Q: The target is a bacterial YcfA family protein: MSKTYFAGLDKNVITTYSYKMTKREKLLSRAKNNPKDLTFDEFQTLLRHAGWTFDHQKGSHQIWYSPNRRRLPVQPGKNGKAKGYQVEQFLVALMEETDGET

The starting design is a 79-residue minibinder: SEDDEILDTLVNAYDQIRDAVEEAHEAGVVTERMYRRVKRIMREFRRLARRARRALPIEKMDLLSKMIKDLQRILEIVM

Predicted starting complex, target first:
């Protein structure tokens, strides 16, 4: 009945972004529950999702900044993993920046 | 930014859905009960969109997720 009026809508856009946002939420949840579980690529993705920006490479370290210009050096761990303590440092910074209700 | 592009895309999808809902309601295809439920969700969507425009990235992510769910709920009601 109402199907004709809504036939031209691009529902795929909604489905695509629903999937994308769910994946982003799950990645953050994994980092919170087990910081040692992330690959380095996943950690970089998480940083980008949170609005952190890559600034430059310094030796083996990447220097990233938060939206509030908090600096975090990160580097790959063994076997393509993130270093758990660096993920923890990120999570602490993230909580402090959102806890202030900025 | 990527999240601002997502926001713009969701607002565009919302506008299309809104127009279709109004046309369907004027034609008598959507009941008054369905229309009232949808209008409440539309108001919530617009409030979230205004807040998302100025939110920090992590809050914006949460708001975008809620906006997507609002659009899905509207479509579930009218389709």
């Amino acid at each position: 009945m109402s199907k004709t009026y809504f036939a031209g809508l691009d529902k795929n856009v909604i489905t695509t972004y629903s999937y994308k946002m769910t994946k982003r939420e799950k990645l953050l949840s994994r980092a919170k529950n087990n910081p040692k579980d992330l690959t380095f690529d996943e950690f970089q993705t998480l940083l980008r999702h949170a609005g952190w920006t890559f600034d430059h490479q310094k030796g083996s370290h990447q220097i990233w900044y938060s939206p509030n210009r908090r600096r975090l050096p990160v580097q790959p761990g063994k076997n393509g993993k993130a270093k758990g303590y660096q993920v923890e440092q990120f999570l602490v910074a993230l909580m402090e920046e959102t806890d202030g209700e900025t | 930014s990527e999240d601002d592009e997502i926001l713009d895309t969701l607002v565009n999808a919302y506008d299309q859905i809104r127009d279709a809902v109004e046309e369907a309601h004027e034609a008598g295809v959507v009941t008054e009960r369905m229309y009232r439920r949808v209008k409440r969700i539309m108001r919530e969507f617009r409030r979230l969109a205004r807040r998302a425009r100025r939110a920090l990235p992590i809050e914006k992510m949460d708001l975008l997720s809620k906006m997507i769910k609002d659009l899905q709920r509207i479509l579930e009601i009218v389709m």

How does it sit on the target?

A: Every structure and outcome here is computed, and none has been confirmed by experiment. The binder lays its first and third helices against the target. On helix 1, Glu2 and Asp3 form salt bridges with target Lys20 and Arg24, Ile6 and Thr9 rest on target Tyr17, and residues from Ala20 to Val29 gather around target Tyr5 and Phe6. Helix 3 runs from Pro57, beside target Ala50, past target Met21 and Ile14 to target Phe6.

Q: With that as the baseline, is the binder mutant Pro57→Ala better, worse or a tie?

A: Far worse, by prediction. Pro57 sits at the start of helix 3 against target Ala50, Gly51 and Pro67, and with alanine the binder has no reliable placement. The rigid ring may both fit this surface and set the start of the helix.

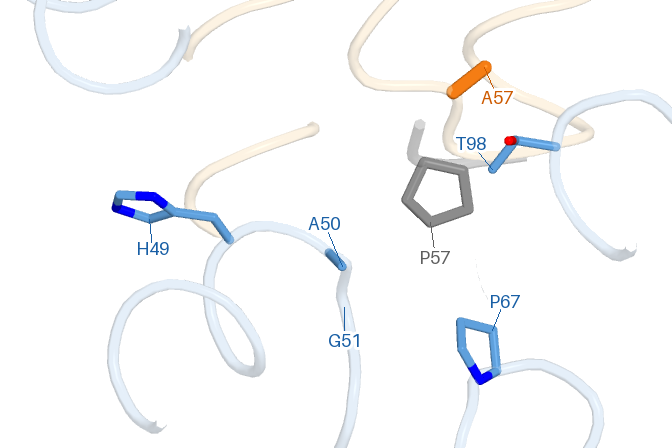
Pro57→Ala near target Ala50, Gly51 and Pro67, with the old side chain gray, the new one orange and target residues blue. Here and below, any dashes link polar atoms that lie close in one sampled model; a bond that most other predictions lack is treated as absent in the text.

Q: How would Ala20→Phe + Val29→Trp change engagement with the target?

A: It is predicted to weaken engagement. Ala20 touches target Phe6, and Val29, in a loop, touches target Ser2 and Tyr5. The mutant's position is uncertain. Large aromatics may crowd this patch, though neither mutation can be blamed alone.

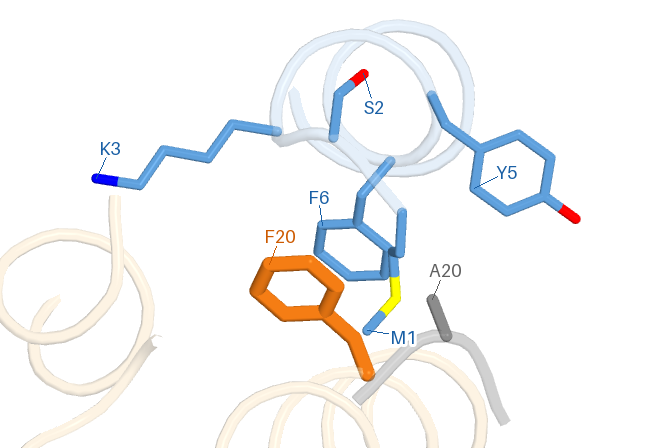
Ala20→Phe beside target Tyr5 and Phe6.

Q: Would Asp3→Glu be a gain or a loss for binding?

A: A predicted loss. Asp3 pairs with target Arg24, and although glutamate keeps the charge, no dependable arrangement of the complex emerges. Side-chain length may matter here.

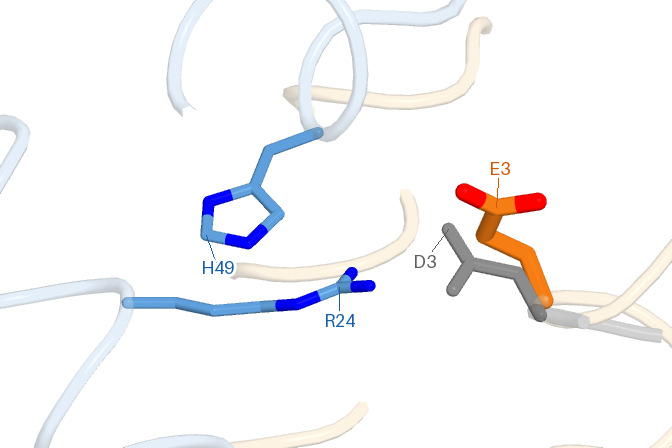
Asp3→Glu with target Arg24 and His49.

Q: How does Ile68→Tyr compare with the baseline?

A: It is computed to be much worse. Ile68, midway along helix 3, nestles among target Tyr17, Ser18 and Met21. With tyrosine the binder finds no convincing seat, perhaps because the ring is too large for that space.

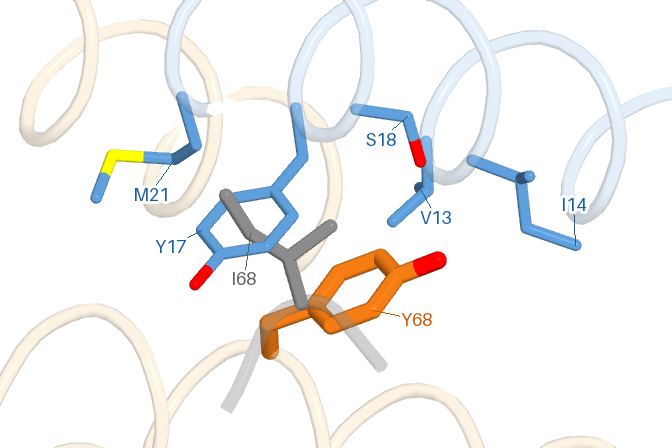
Ile68→Tyr among target Ile14, Tyr17, Ser18 and Met21.

Q: What does Gln72→Leu do to engagement?

A: Modelled engagement is about unchanged, so Gln72 stays. On helix 3, leucine keeps the contact with target Ile14 but cannot hydrogen-bond to target Ser18. Binder Ala13 also reaches target Ile14, while binder Met79 leaves target Lys11. These changes may offset one another.

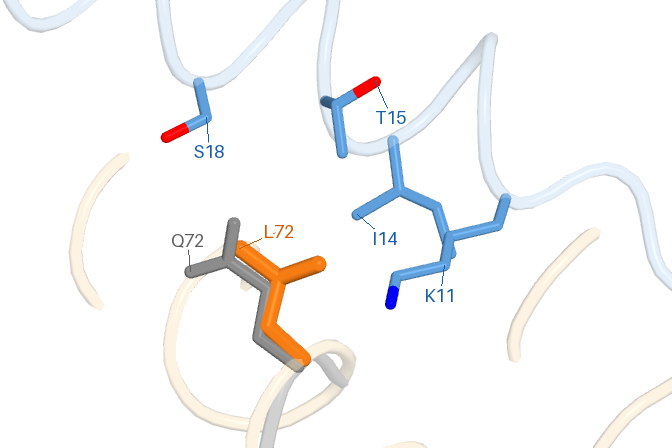
Gln72→Leu beside target Ile14 and Ser18.

Q: Is Val30→Met a gain or a loss?

A: Neither, as predicted, and it is not kept. This loop valine only grazes target Phe6, and methionine finds no lasting partner. Contacts with target Ser2 and Ala50 slip elsewhere, at little apparent cost.

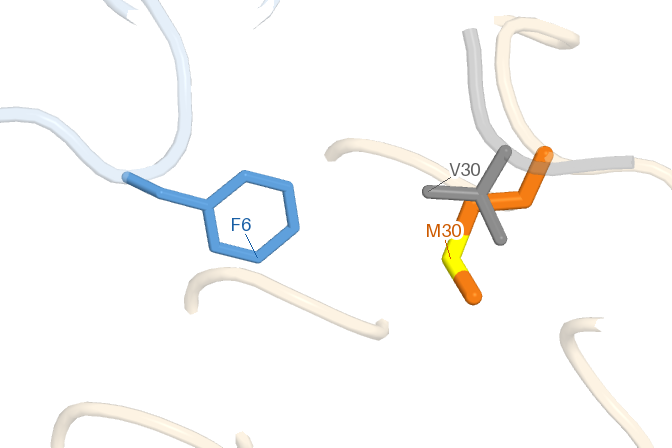
Val30→Met near target Phe6.

Q: Better, worse or a tie for Ile68→Asn?

A: Far worse in the prediction, with no trustworthy placement of the binder. Asparagine is small, so bulk cannot be the only concern here. A polar amide probably suits the nonpolar surfaces of target Tyr17 and Met21 poorly.

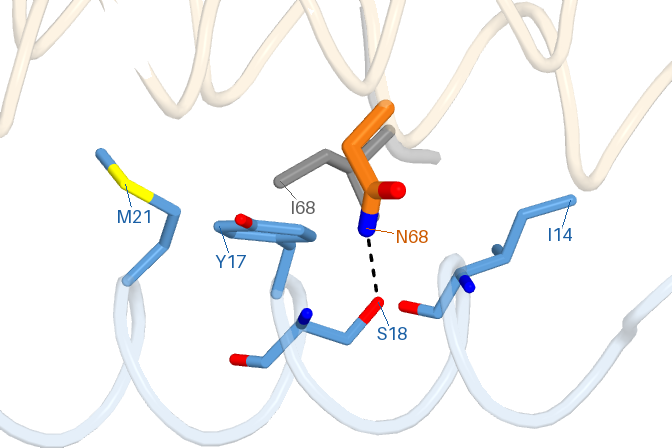
Ile68→Asn facing target Tyr17, Ser18 and Met21.

Q: How would Val78→Gln affect engagement?

A: It is expected to weaken it. At the end of helix 3, glutamine still touches target Phe6, but the backbone hydrogen bond to target Ser2 disappears. Binder Leu75 picks up target Leu9, yet binder Glu23 and Ala27 come off target Tyr5, and binder Val29 off target Ser2. The longer, polar side chain seems to loosen this end of the interface.

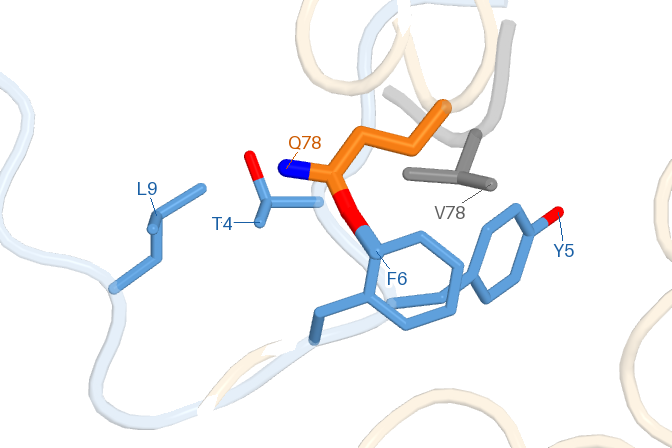
Val78→Gln with target Tyr5, Phe6 and Leu9.

Q: Would binding gain or lose from Asp62→His?

A: It is predicted to gain, and this mutant becomes the baseline. Asp62, on helix 3, holds a negative charge near target Glu25, whereas histidine hydrogen-bonds to that glutamate. Trading repulsion for a bond is the likely benefit. Binder Glu2 also adds a salt bridge to target Arg24, and binder Leu64 meets target Met21.

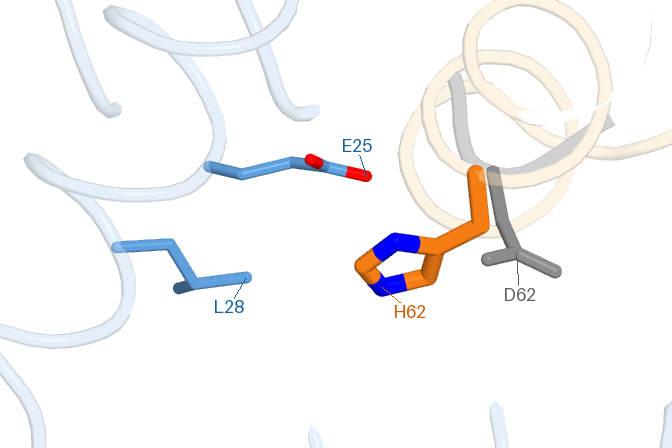
Asp62→His beside target Glu25 and Leu28.

Q: Where does Ile17→Asp + Pro57→Arg stand against the new baseline?

A: Far below it, by prediction. On helix 1, aspartate still touches target Leu9, but now puts a charge against a nonpolar side chain. Arginine contacts target Ala50 and Pro67, where the baseline's proline meets target Ala50 and Gly51, and binder Glu2 loses its bridge to target Arg24. Either mutation could be responsible, though losing the proline is also costly in Pro57→Ala.

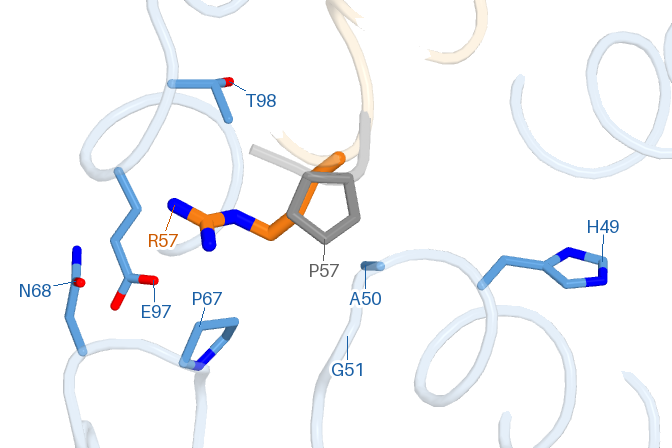
Pro57→Arg near target Ala50, Gly51 and Pro67.

Q: How does engagement respond to Thr9→Ile + Leu56→Arg?

A: Predicted engagement strengthens, and both mutations join the baseline. Isoleucine keeps threonine's contact with target Tyr17 and offers the ring a more nonpolar surface. In the loop before helix 3, Leu56 touches target Glu101 and bonds to it through the backbone; arginine instead hydrogen-bonds to target Asn68 and the backbone of target Glu97. The credit cannot be divided between the two.

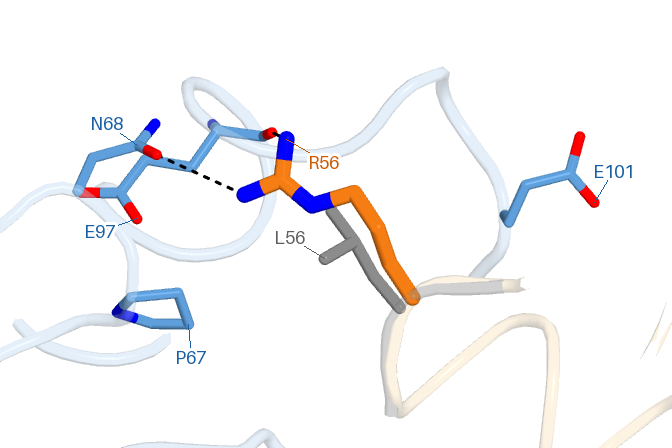
Leu56→Arg with target Asn68, Glu97 and Glu101.

Q: Does Ile58→Val count as a gain or a loss?

A: A computed loss. Ile58, early in helix 3, spans target Leu28, Ala50 and Leu94, and valine retains only Leu94. Being a carbon shorter, it probably underfills this hydrophobic patch.

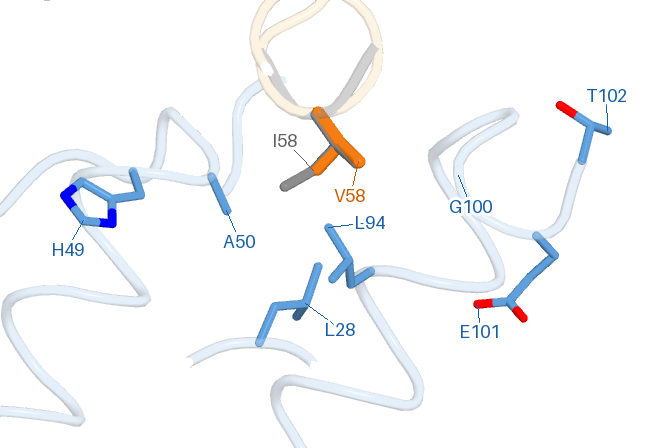
Ile58→Val among target Leu28, Ala50 and Leu94.

Q: Is Ile17→Tyr better, worse or level?

A: About level in the prediction, so Ile17 remains. Tyrosine keeps target Leu9, reaches target Ile14 and hydrogen-bonds to the backbone of target Asp10. Among other shifts, binder Glu2 pairs with target Arg48, and binder Ser65 replaces Met61 against target Met21. The contacts do not explain why these additions bring no advantage.

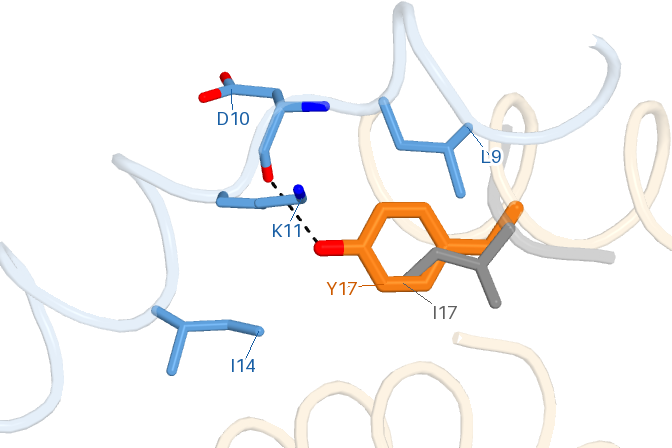
Ile17→Tyr beside target Leu9, Asp10 and Ile14.

Q: What would Ile58→Lys + Glu59→Ser do to engagement?

A: It is modelled to weaken it greatly. Lysine keeps target Leu94 and touches target Thr98, but gives up target Leu28 and Ala50 and brings its charge close to target Lys32. Serine hydrogen-bonds to target Glu101, where Glu59 has no consistent partner, while binder His62 loses its bond to target Glu25. A charge in the hydrophobic patch is a plausible cause, though it is not tested alone.

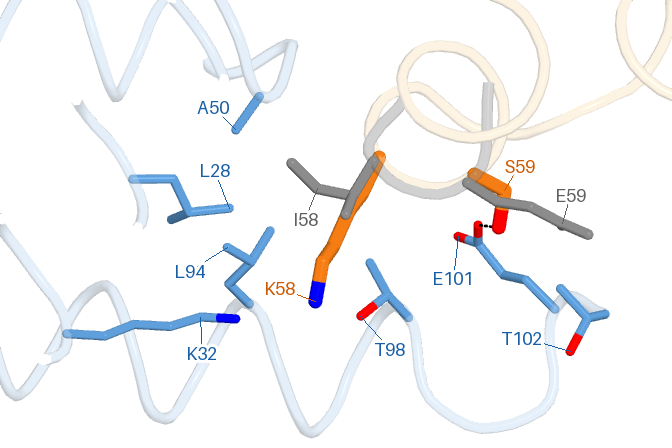
Ile58→Lys + Glu59→Ser near target Leu28, Lys32, Leu94 and Glu101.

Q: A gain or a loss for Ile68→Met?

A: A large predicted loss. Methionine touches target Tyr17, Ser18 and Met21 just as isoleucine does, so the contacts do not account for it. A long, flexible chain may fit less well than a compact, branched one.

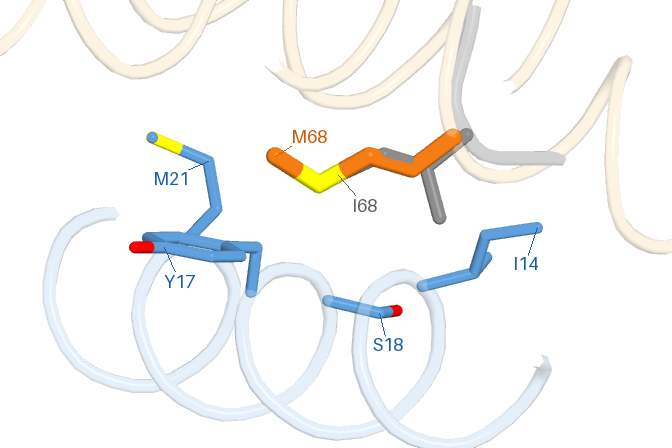
Ile68→Met against target Tyr17, Ser18 and Met21.

Q: How does Ile68→Val rate against the baseline?

A: Better, by prediction, and it is carried forward. Valine keeps target Tyr17, Ser18 and Met21 and adds target Ile14. Along the helix, binder Met61 reaches target Leu28, and binder His62 leans on target Glu25 and bonds to the backbone of target Thr102. A smaller side chain that stays nonpolar and branched may let the helix settle closer, which would also fit the results for tyrosine, asparagine and methionine.

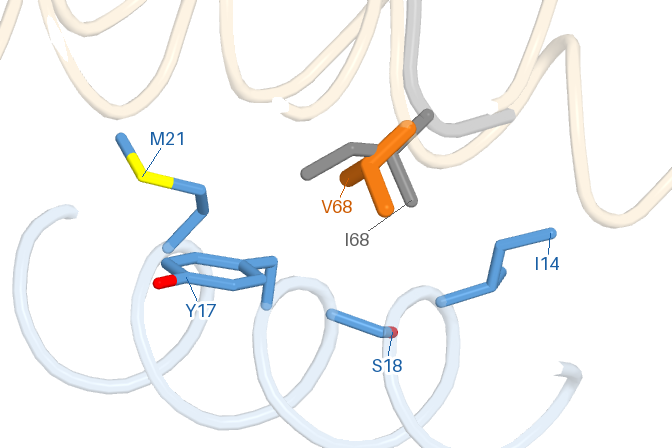
Ile68→Val among target Ile14, Tyr17, Ser18 and Met21.

Q: How would Ile58→Leu + His62→Arg alter engagement?

A: Computed engagement falls sharply. Leucine holds target Leu94 and gains target Thr98, but loses target Leu28, Ala50 and Thr102. Arginine forms no persistent contact, forfeiting histidine's bonds to target Glu25 and Thr102. Binder Met61 and Ser65 also leave target Glu25. Shape seems to matter beyond hydrophobicity or charge, though the two effects cannot be separated.

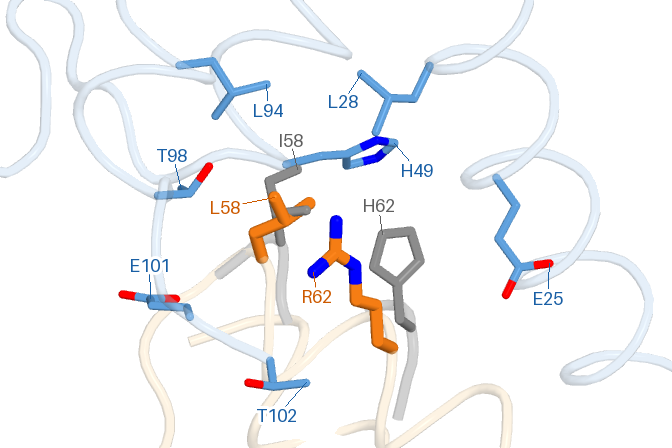
Ile58→Leu + His62→Arg with target Glu25, Leu28, Leu94 and Thr102.

Q: Which design comes out best overall?

A: The one carrying Thr9→Ile + Leu56→Arg + Asp62→His + Ile68→Val, which is predicted to be far better than the start and has a confidently modelled interface: SEDDEILDILVNAYDQIRDAVEEAHEAGVVTERMYRRVKRIMREFRRLARRARRARPIEKMHLLSKMVKDLQRILEIVM

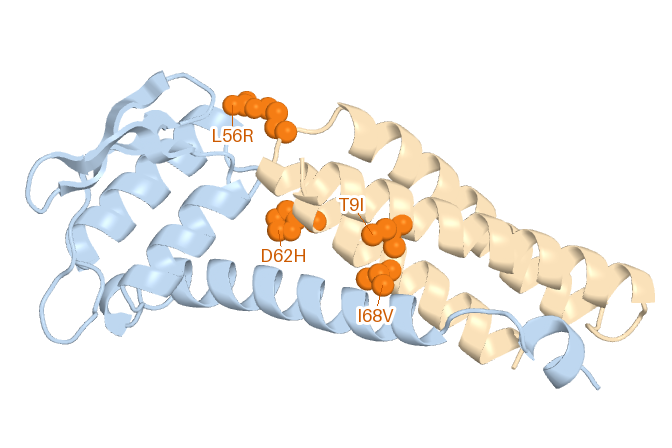
The whole final complex, with the target pale blue, the binder pale orange and the side chains that differ from the start as orange spheres.

Q: What does this target want from a binder?

A: The predictions favor a closely fitted helix 3: proline at 57 against target Ala50 and Gly51, isoleucine at 58 across target Leu28, Ala50 and Leu94, histidine at 62 bonding to target Glu25, and a small, branched valine at 68 beside target Tyr17 and Met21. They also favor keeping binder Asp3 by target Arg24 and binder Val78 on target Phe6, along with binder Ile9 and Arg56, which are supported only as a pair.

They disfavor an acid facing target Glu25, a bulky, long or polar side chain at 68, and a shorter one at 58. Less certainly, since the evidence comes from paired mutations, they discourage charges against the target's hydrophobic patches and large aromatics beside target Tyr5 and Phe6.